The target is a bacterial BrnT family toxin.

Target sequence: MLLFEWDPNKAKENLEIHGVSFDEASSAFRDTLSLAIYDPLHSEEEDRFVLIGNSHKDRLLVVVHTERGDNVRLISARKASKKERKQYEENAKRSGHA

Starting nanobody, numbered sequentially along its chain: QLQLVESGGGLVQAGGSLRLSCTASGRWDKMGWFRQGPGKEREFVALIKRIAGITYYADSVKGRFTISRDNAKNTLYLQMNSLKSEDTAVYYCAARPIYYSFGLVEYYWGKGTRVTVSS

Every outcome here is predicted from computed structures of the target and binder together, and nothing is measured.

What happens with D29T, in the binder's first antigen-binding loop, CDR1?

Result: The variant is predicted to bind more weakly than the start. Threonine replaces a negative charge with a neutral, branched side chain. Neither design is placed reliably on the target, so no contact can explain the difference, and the start remains the working design.

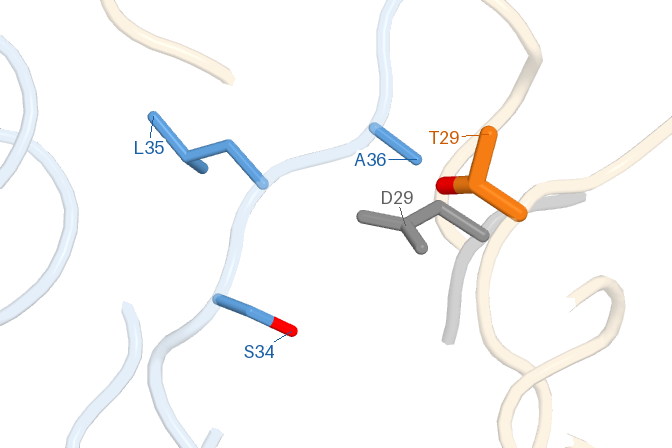
D29T with target S34, L35 and A36, showing the old side chain in gray, the new one in orange and target residues in blue. Throughout, dashed lines are the polar contacts of just the one model drawn; a bond that most other predictions lack is treated as absent in the text.

How does A52E + L104S fare, changing the binder's CDR2 and CDR3 together?

Result: Predicted affinity is lower, and the pair is left behind. A small alanine becomes a charged glutamate, while a hydrophobic leucine becomes a polar serine. The binding geometry is uncertain before and after, and either substitution could be responsible.

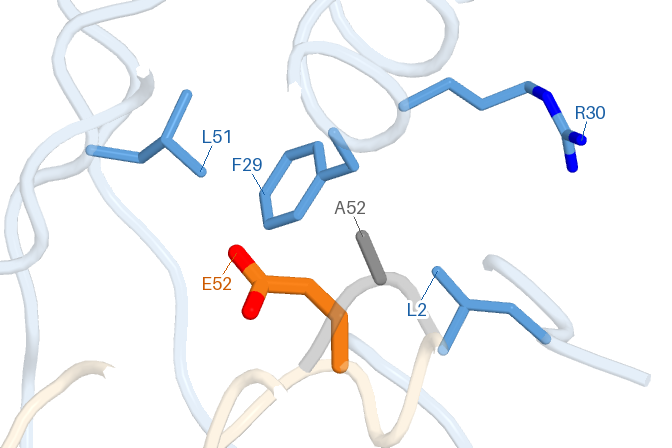
The A52E substitution with target L2, F29, R30 and L51.

What does R27H do in CDR1?

Result: This substitution is expected to reduce affinity. Histidine is shorter than arginine and mostly uncharged, but without a dependable model of either complex, it is unclear whether reach or charge matters. The binder keeps R27.

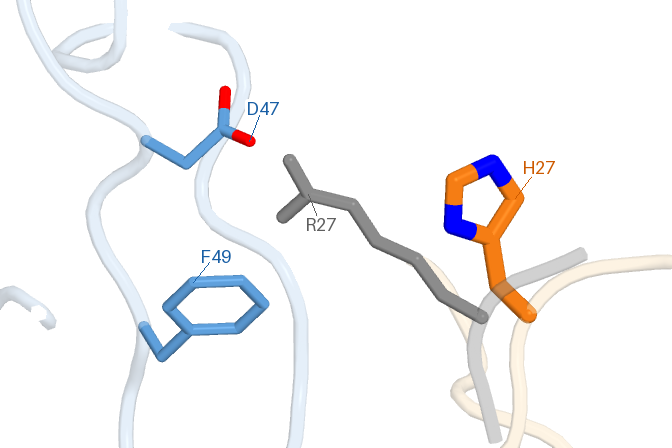
R27H with target D47 and F49.

What about Y100S, in CDR3?

Result: Predicted affinity is about the same. Serine keeps a hydroxyl group and gives up the aromatic ring. Since neither design has a settled position on the target, this says little about what the ring could contribute. Y100 stays.

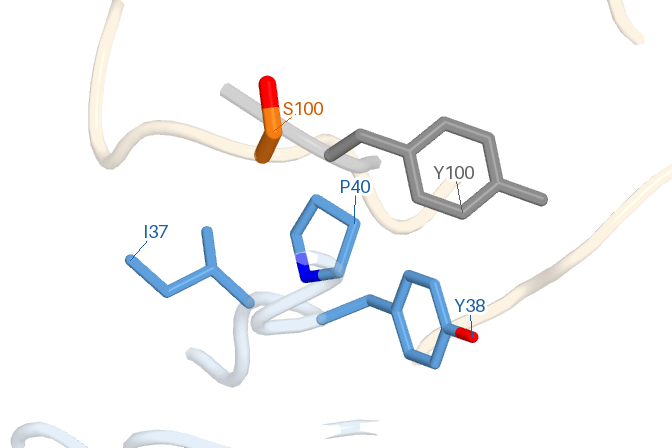
Y100S with target I37, Y38 and P40.

How does the binder respond to K49H, in CDR2?

Result: It is predicted to bind more weakly, so K49 is retained. A flexible, positively charged side chain gives way to a compact ring, but both modeled complexes are too uncertain to show why that matters.

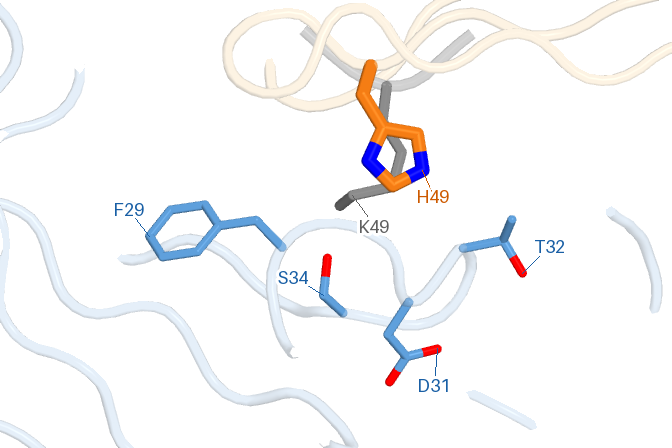
K49H with target F29, D31, T32 and S34.

What comes of I98L, which swaps one isomer for another in CDR3?

Result: The variant is predicted to bind far more tightly and becomes the working design. Where the start has no reliable placement, this binder settles onto the target, with L98 against A36, I37, Y38 and F49, a largely hydrophobic patch on the target's strands. Isoleucine branches at the beta carbon, next to the backbone, and leucine branches one carbon farther out. That shape may suit the patch, or the conformation of the loop, better.

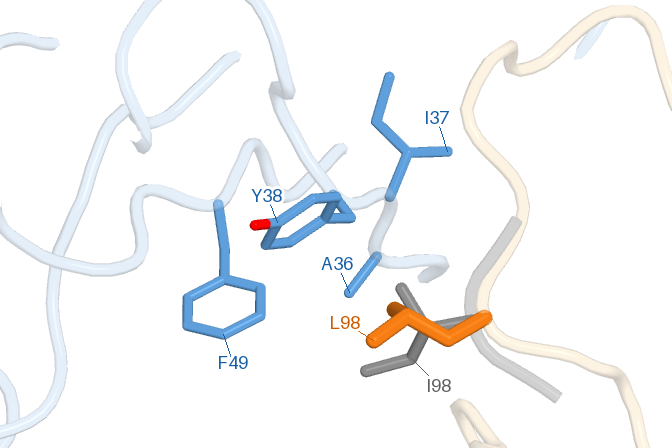
I98L with target A36, I37, Y38 and F49.

What is the effect of R96F, near the start of CDR3?

Result: Predicted affinity is much lower. The binder's R96 rests against target L35 and hydrogen bonds to N91 and the backbone of A36. Phenylalanine contacts L35 and N91 but cannot make either bond. Binder F102 also loses its packing with target A36 and V50 and its backbone hydrogen bond to N91. A new salt bridge from binder E106 to target R94 apparently cannot compensate, and R96 stays.

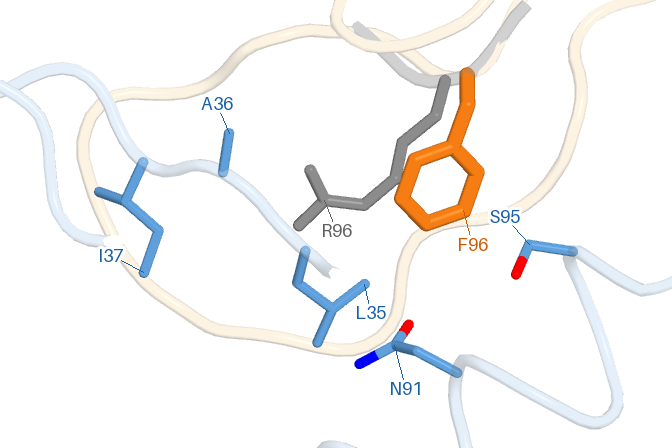
R96F with target L35, A36, I37, N91 and S95.

What happens farther along CDR3 with V105P?

Result: The substitution is expected to reduce affinity sharply and is dropped. Binder V105 lies against N91 and R94 on a target helix, whereas the proline variant has no dependable binding position. Proline restricts the backbone and lacks an amide hydrogen, so it may distort the loop as well as alter the local packing.

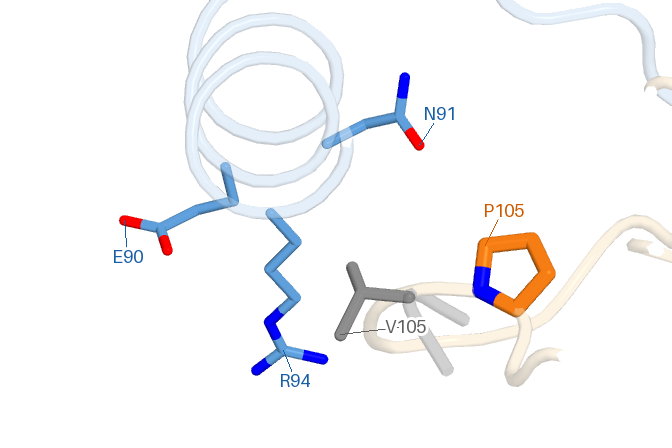
V105P with target E90, N91 and R94.

How does L98V compare with the working design?

Result: This variant is predicted to bind far more weakly. Leucine covers target A36, I37, Y38 and F49, but with valine the arrangement of the complex becomes uncertain. Valine is shorter and, like the original isoleucine, beta-branched, which suggests that hydrophobicity alone is not enough here. L98 is kept.

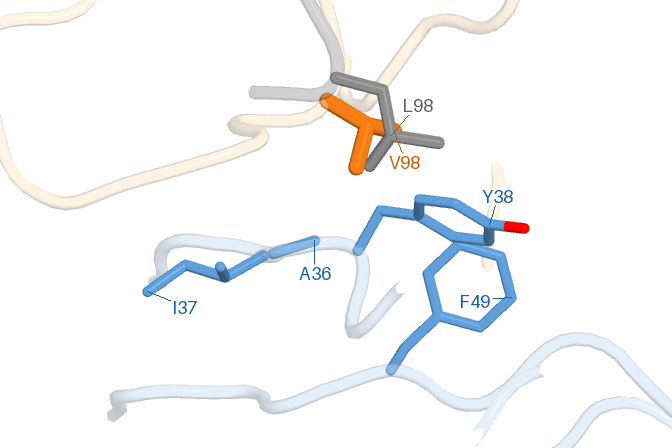
L98V with target A36, I37, Y38 and F49.

Back in CDR1, what does D29I do?

Result: Predicted affinity is far lower, so the aspartate remains. Binder D29 sits against target L35 and A36 and hydrogen bonds to the A36 backbone. An isoleucine side chain cannot form that bond, and the variant cannot be placed with confidence. Threonine also fares worse at this position, so a short side chain ending in a carboxylate may fit this strand better than a beta-branched one.

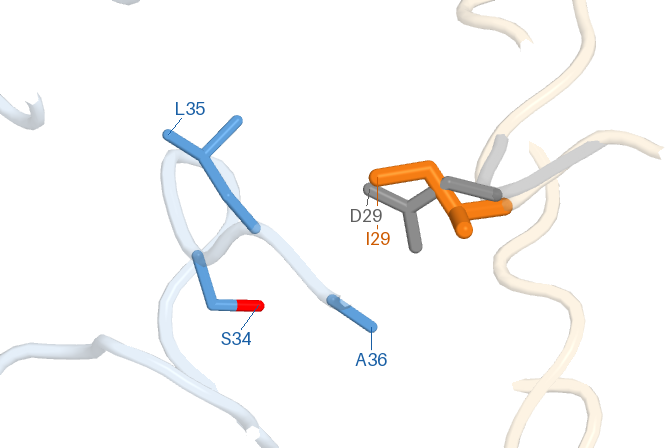
D29I, laid onto the earlier design's pose, with target S34, L35 and A36.

What follows from A52G, which removes a methyl group from CDR2?

Result: The substitution is expected to enhance affinity, and it joins I98L in the working design. Alanine presses against target L2, which glycine only grazes. However, neighboring binder I51 now packs against target L2 and H65, and binder K30 gains a hydrogen bond to the backbone of target L33. Glycine's small size or backbone freedom may let the larger hydrophobic neighbor settle in.

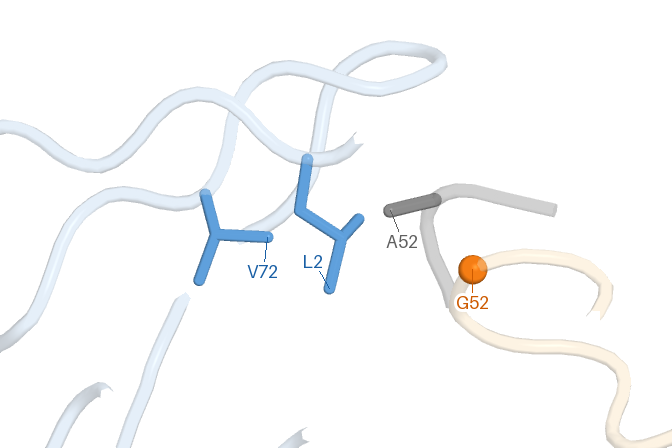
A52G with target L2 and V72.

With G52 in place, what is the effect of L98I?

Result: The binder is predicted to bind much more weakly, and leucine stays. Isoleucine reaches the same target residues, A36, I37, Y38 and F49. Elsewhere, binder D29 loses target L35 and binder V105 loses target E90, while gains include binder I51 against target V72. These mixed shifts do not readily explain so large a drop, but the outcome again suggests that beta-branching fits poorly at position 98.

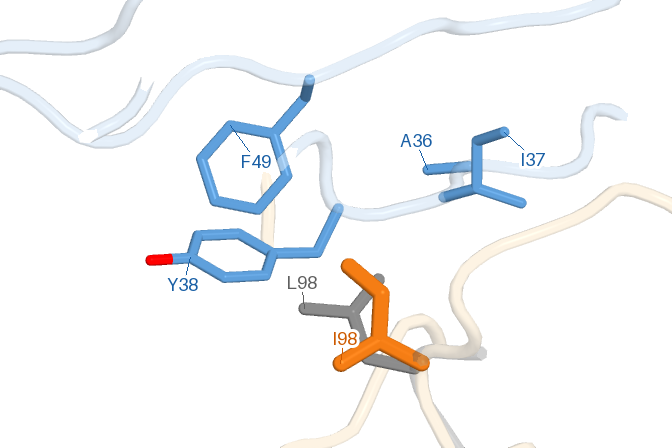
L98I with target A36, I37, Y38 and F49.

What does G103A do in CDR3?

Result: Predicted affinity is essentially unchanged, and the working design stays as it is. Glycine barely reaches target Q87, and alanine only brushes Q87 and N91. Among other shifts, binder K49 trades hydrogen bonds to the backbone of target F29 and D31 for one to the backbone of S34. The added methyl seems to rearrange contacts with no net benefit.

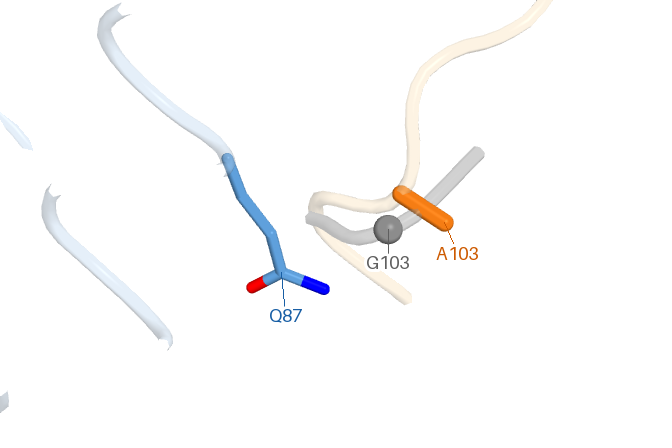
G103A with target Q87.

And L104H, one position along?

Result: The variant is predicted to bind about as tightly as the working design and is not adopted. Both leucine and histidine make only glancing contact with target N91, which may be why a more polar side chain is tolerated. Some contacts elsewhere disappear, including binder I51 against target H65, without an evident cost.

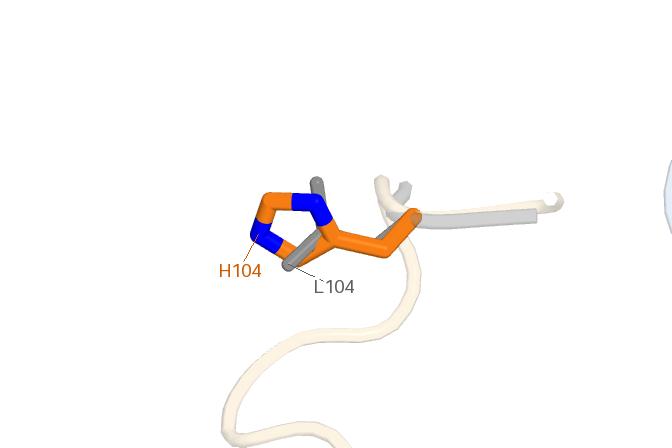
L104H, with no target residue close enough to be drawn.

What happens when the two are combined as G103A + L104H?

Result: Together they are expected to enhance affinity, and both enter the working design. The two positions still only skim target Q87 and N91, respectively. Binder R50 gains packing against target F49, while binder R27, K49 and Y100 lose theirs against target Y38, T32 and P40, in that order. The contacts do not clearly account for the gain. Because neither substitution helps alone, a joint effect on the shape of CDR3 is plausible.

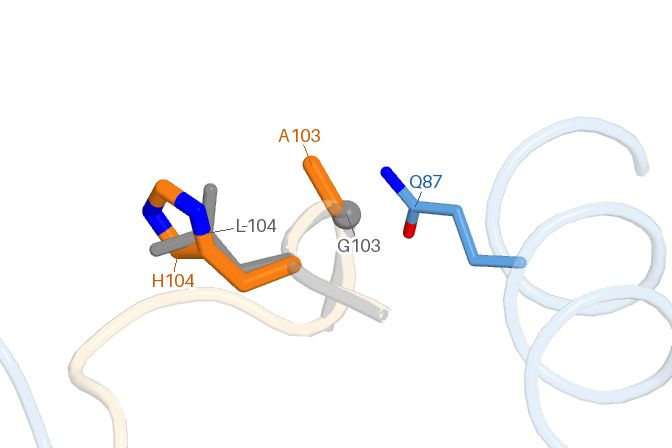
G103A + L104H with target Q87.

How does R50W fare in CDR2?

Result: Predicted affinity is lower. Binder R50 lies against target F49 and forms a salt bridge with target E67. Tryptophan hydrogen bonds to E67 but gives up both the charge pairing and the F49 contact. Binder F102 also loses target L51, although binder E106 gains a salt bridge to target R94. Arginine stays, and probably suits this spot because it can serve an aromatic and an acidic neighbor at once.

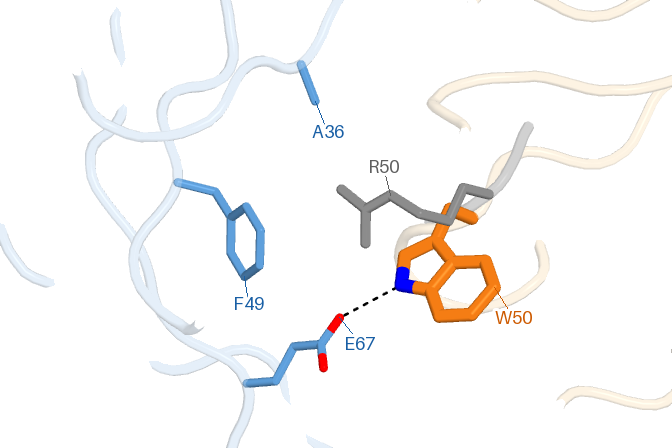
R50W with target A36, F49 and E67.

What comes of Y99G + S101D, in the middle of CDR3?

Result: This variant is predicted to bind more weakly and is set aside. Position 99 keeps its backbone-to-backbone hydrogen bond with target Y38, and position 101 still hardly touches target I37. Farther along, binder F102 loses target L51 and binder V105 loses target N91 and R94, while binder R27 and H104 gain contacts. Glycine's flexibility or aspartate's charge could be shifting the loop, but their effects cannot be separated.

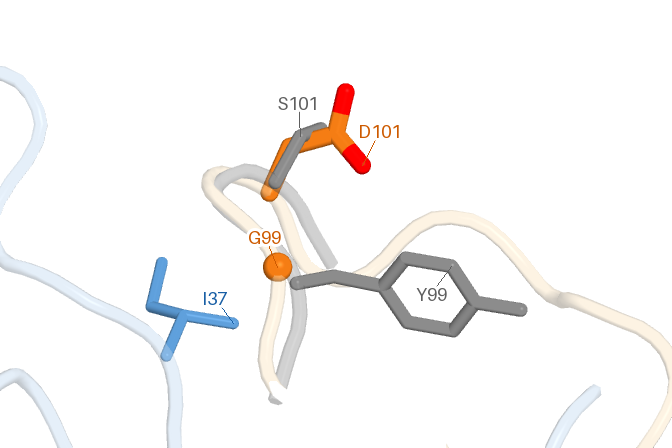
Y99G + S101D with target I37.

What about F102Y + A103R, in the same loop?

Result: The pair is expected to reduce affinity greatly, and neither substitution is kept. Binder F102 nestles among target L35, A36, I37, V50, L51, I52 and Q87, with its backbone hydrogen bonded to N91. Tyrosine picks up target E84 but loses L35, A36, L51 and that bond. Arginine at 103, like alanine, barely meets target Q87. A hydroxyl group may be a poor match for this mostly hydrophobic pocket, though the bulky, charged arginine could also contribute.

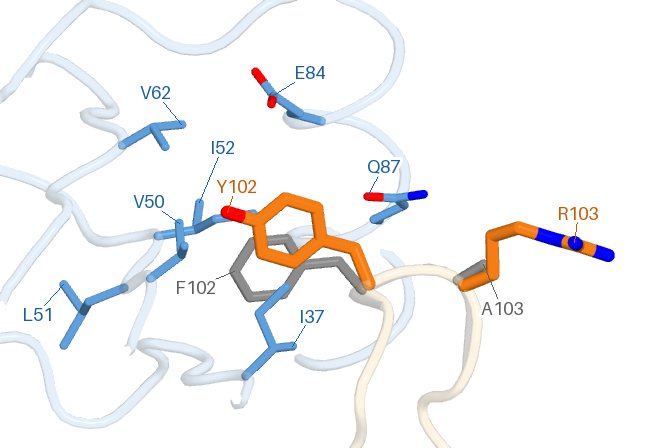
F102Y + A103R with target I37, V50, L51, I52, V62, E84 and Q87.

What is the effect of K30R, which keeps a positive charge in CDR1?

Result: Predicted affinity is lower, so the binder retains K30. Both side chains hydrogen bond to the backbone of target S34, but in the variant, binder K49 loses its bond to the backbone of target F29. Arginine's broader tip may disturb the way these binder residues share the target's loop.

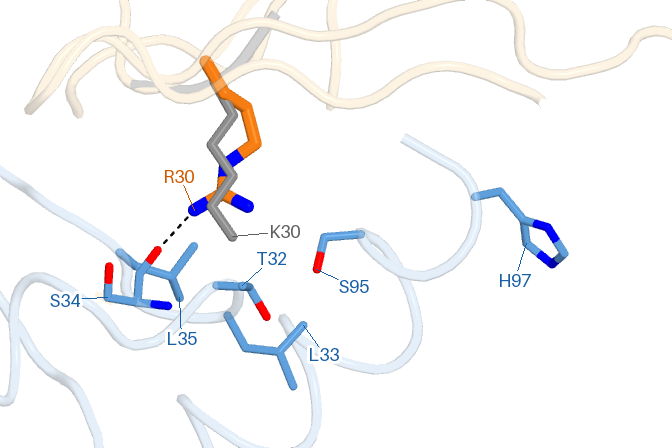
K30R with target T32, L33, S34, L35, S95 and H97.

The best design overall carries A52G + I98L + G103A + L104H. It has a confidently modeled interface and is predicted to bind far more tightly than the start.

Final sequence: QLQLVESGGGLVQAGGSLRLSCTASGRWDKMGWFRQGPGKEREFVALIKRIGGITYYADSVKGRFTISRDNAKNTLYLQMNSLKSEDTAVYYCAARPLYYSFAHVEYYWGKGTRVTVSS

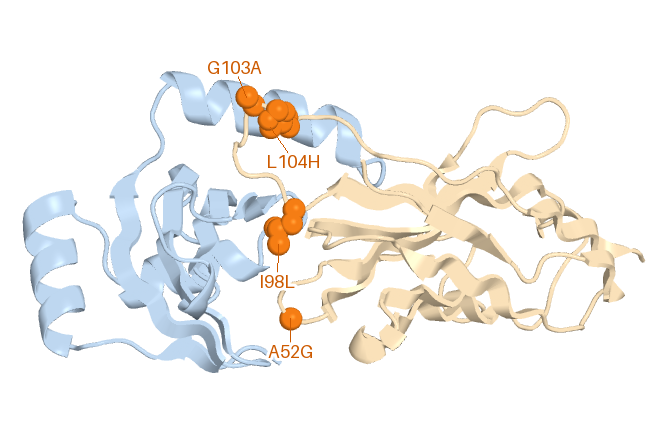
The whole final complex, with the target in pale blue, the binder in pale orange and the side chains that differ from the start as orange spheres.

Against this target, the predictions favor a CDR3 that lays well-fitted hydrophobic side chains on the toxin's strands. The clearest preference is for leucine at binder position 98, against target A36, I37, Y38 and F49. Binder F102 fills the neighboring pocket around target I37 and V50 to I52, though it is never varied alone. Binder Y99 pairs its backbone with that of target Y38, and binder V105 and Y107 rest on the target helix around R94.

Around this core, the models favor polar side chains that meet the target's backbone: binder D29 and R96 at target A36, binder K30 at target S34, and binder K49 at target F29 and D31. In CDR2, they favor arginine at 50 opposite target E67, and glycine at 52 beside a hydrophobic I51 that reaches target L2 and H65. Binder A103 and H104 make little contact and are favored only as a pair.

The predictions argue against beta-branched residues at binder positions 29 and 98, proline at 105, and aromatic rings in place of R50, R96 or K49. Even conservative substitutions deserve care, since L98I keeps the size and K30R keeps the charge, yet both lower predicted affinity.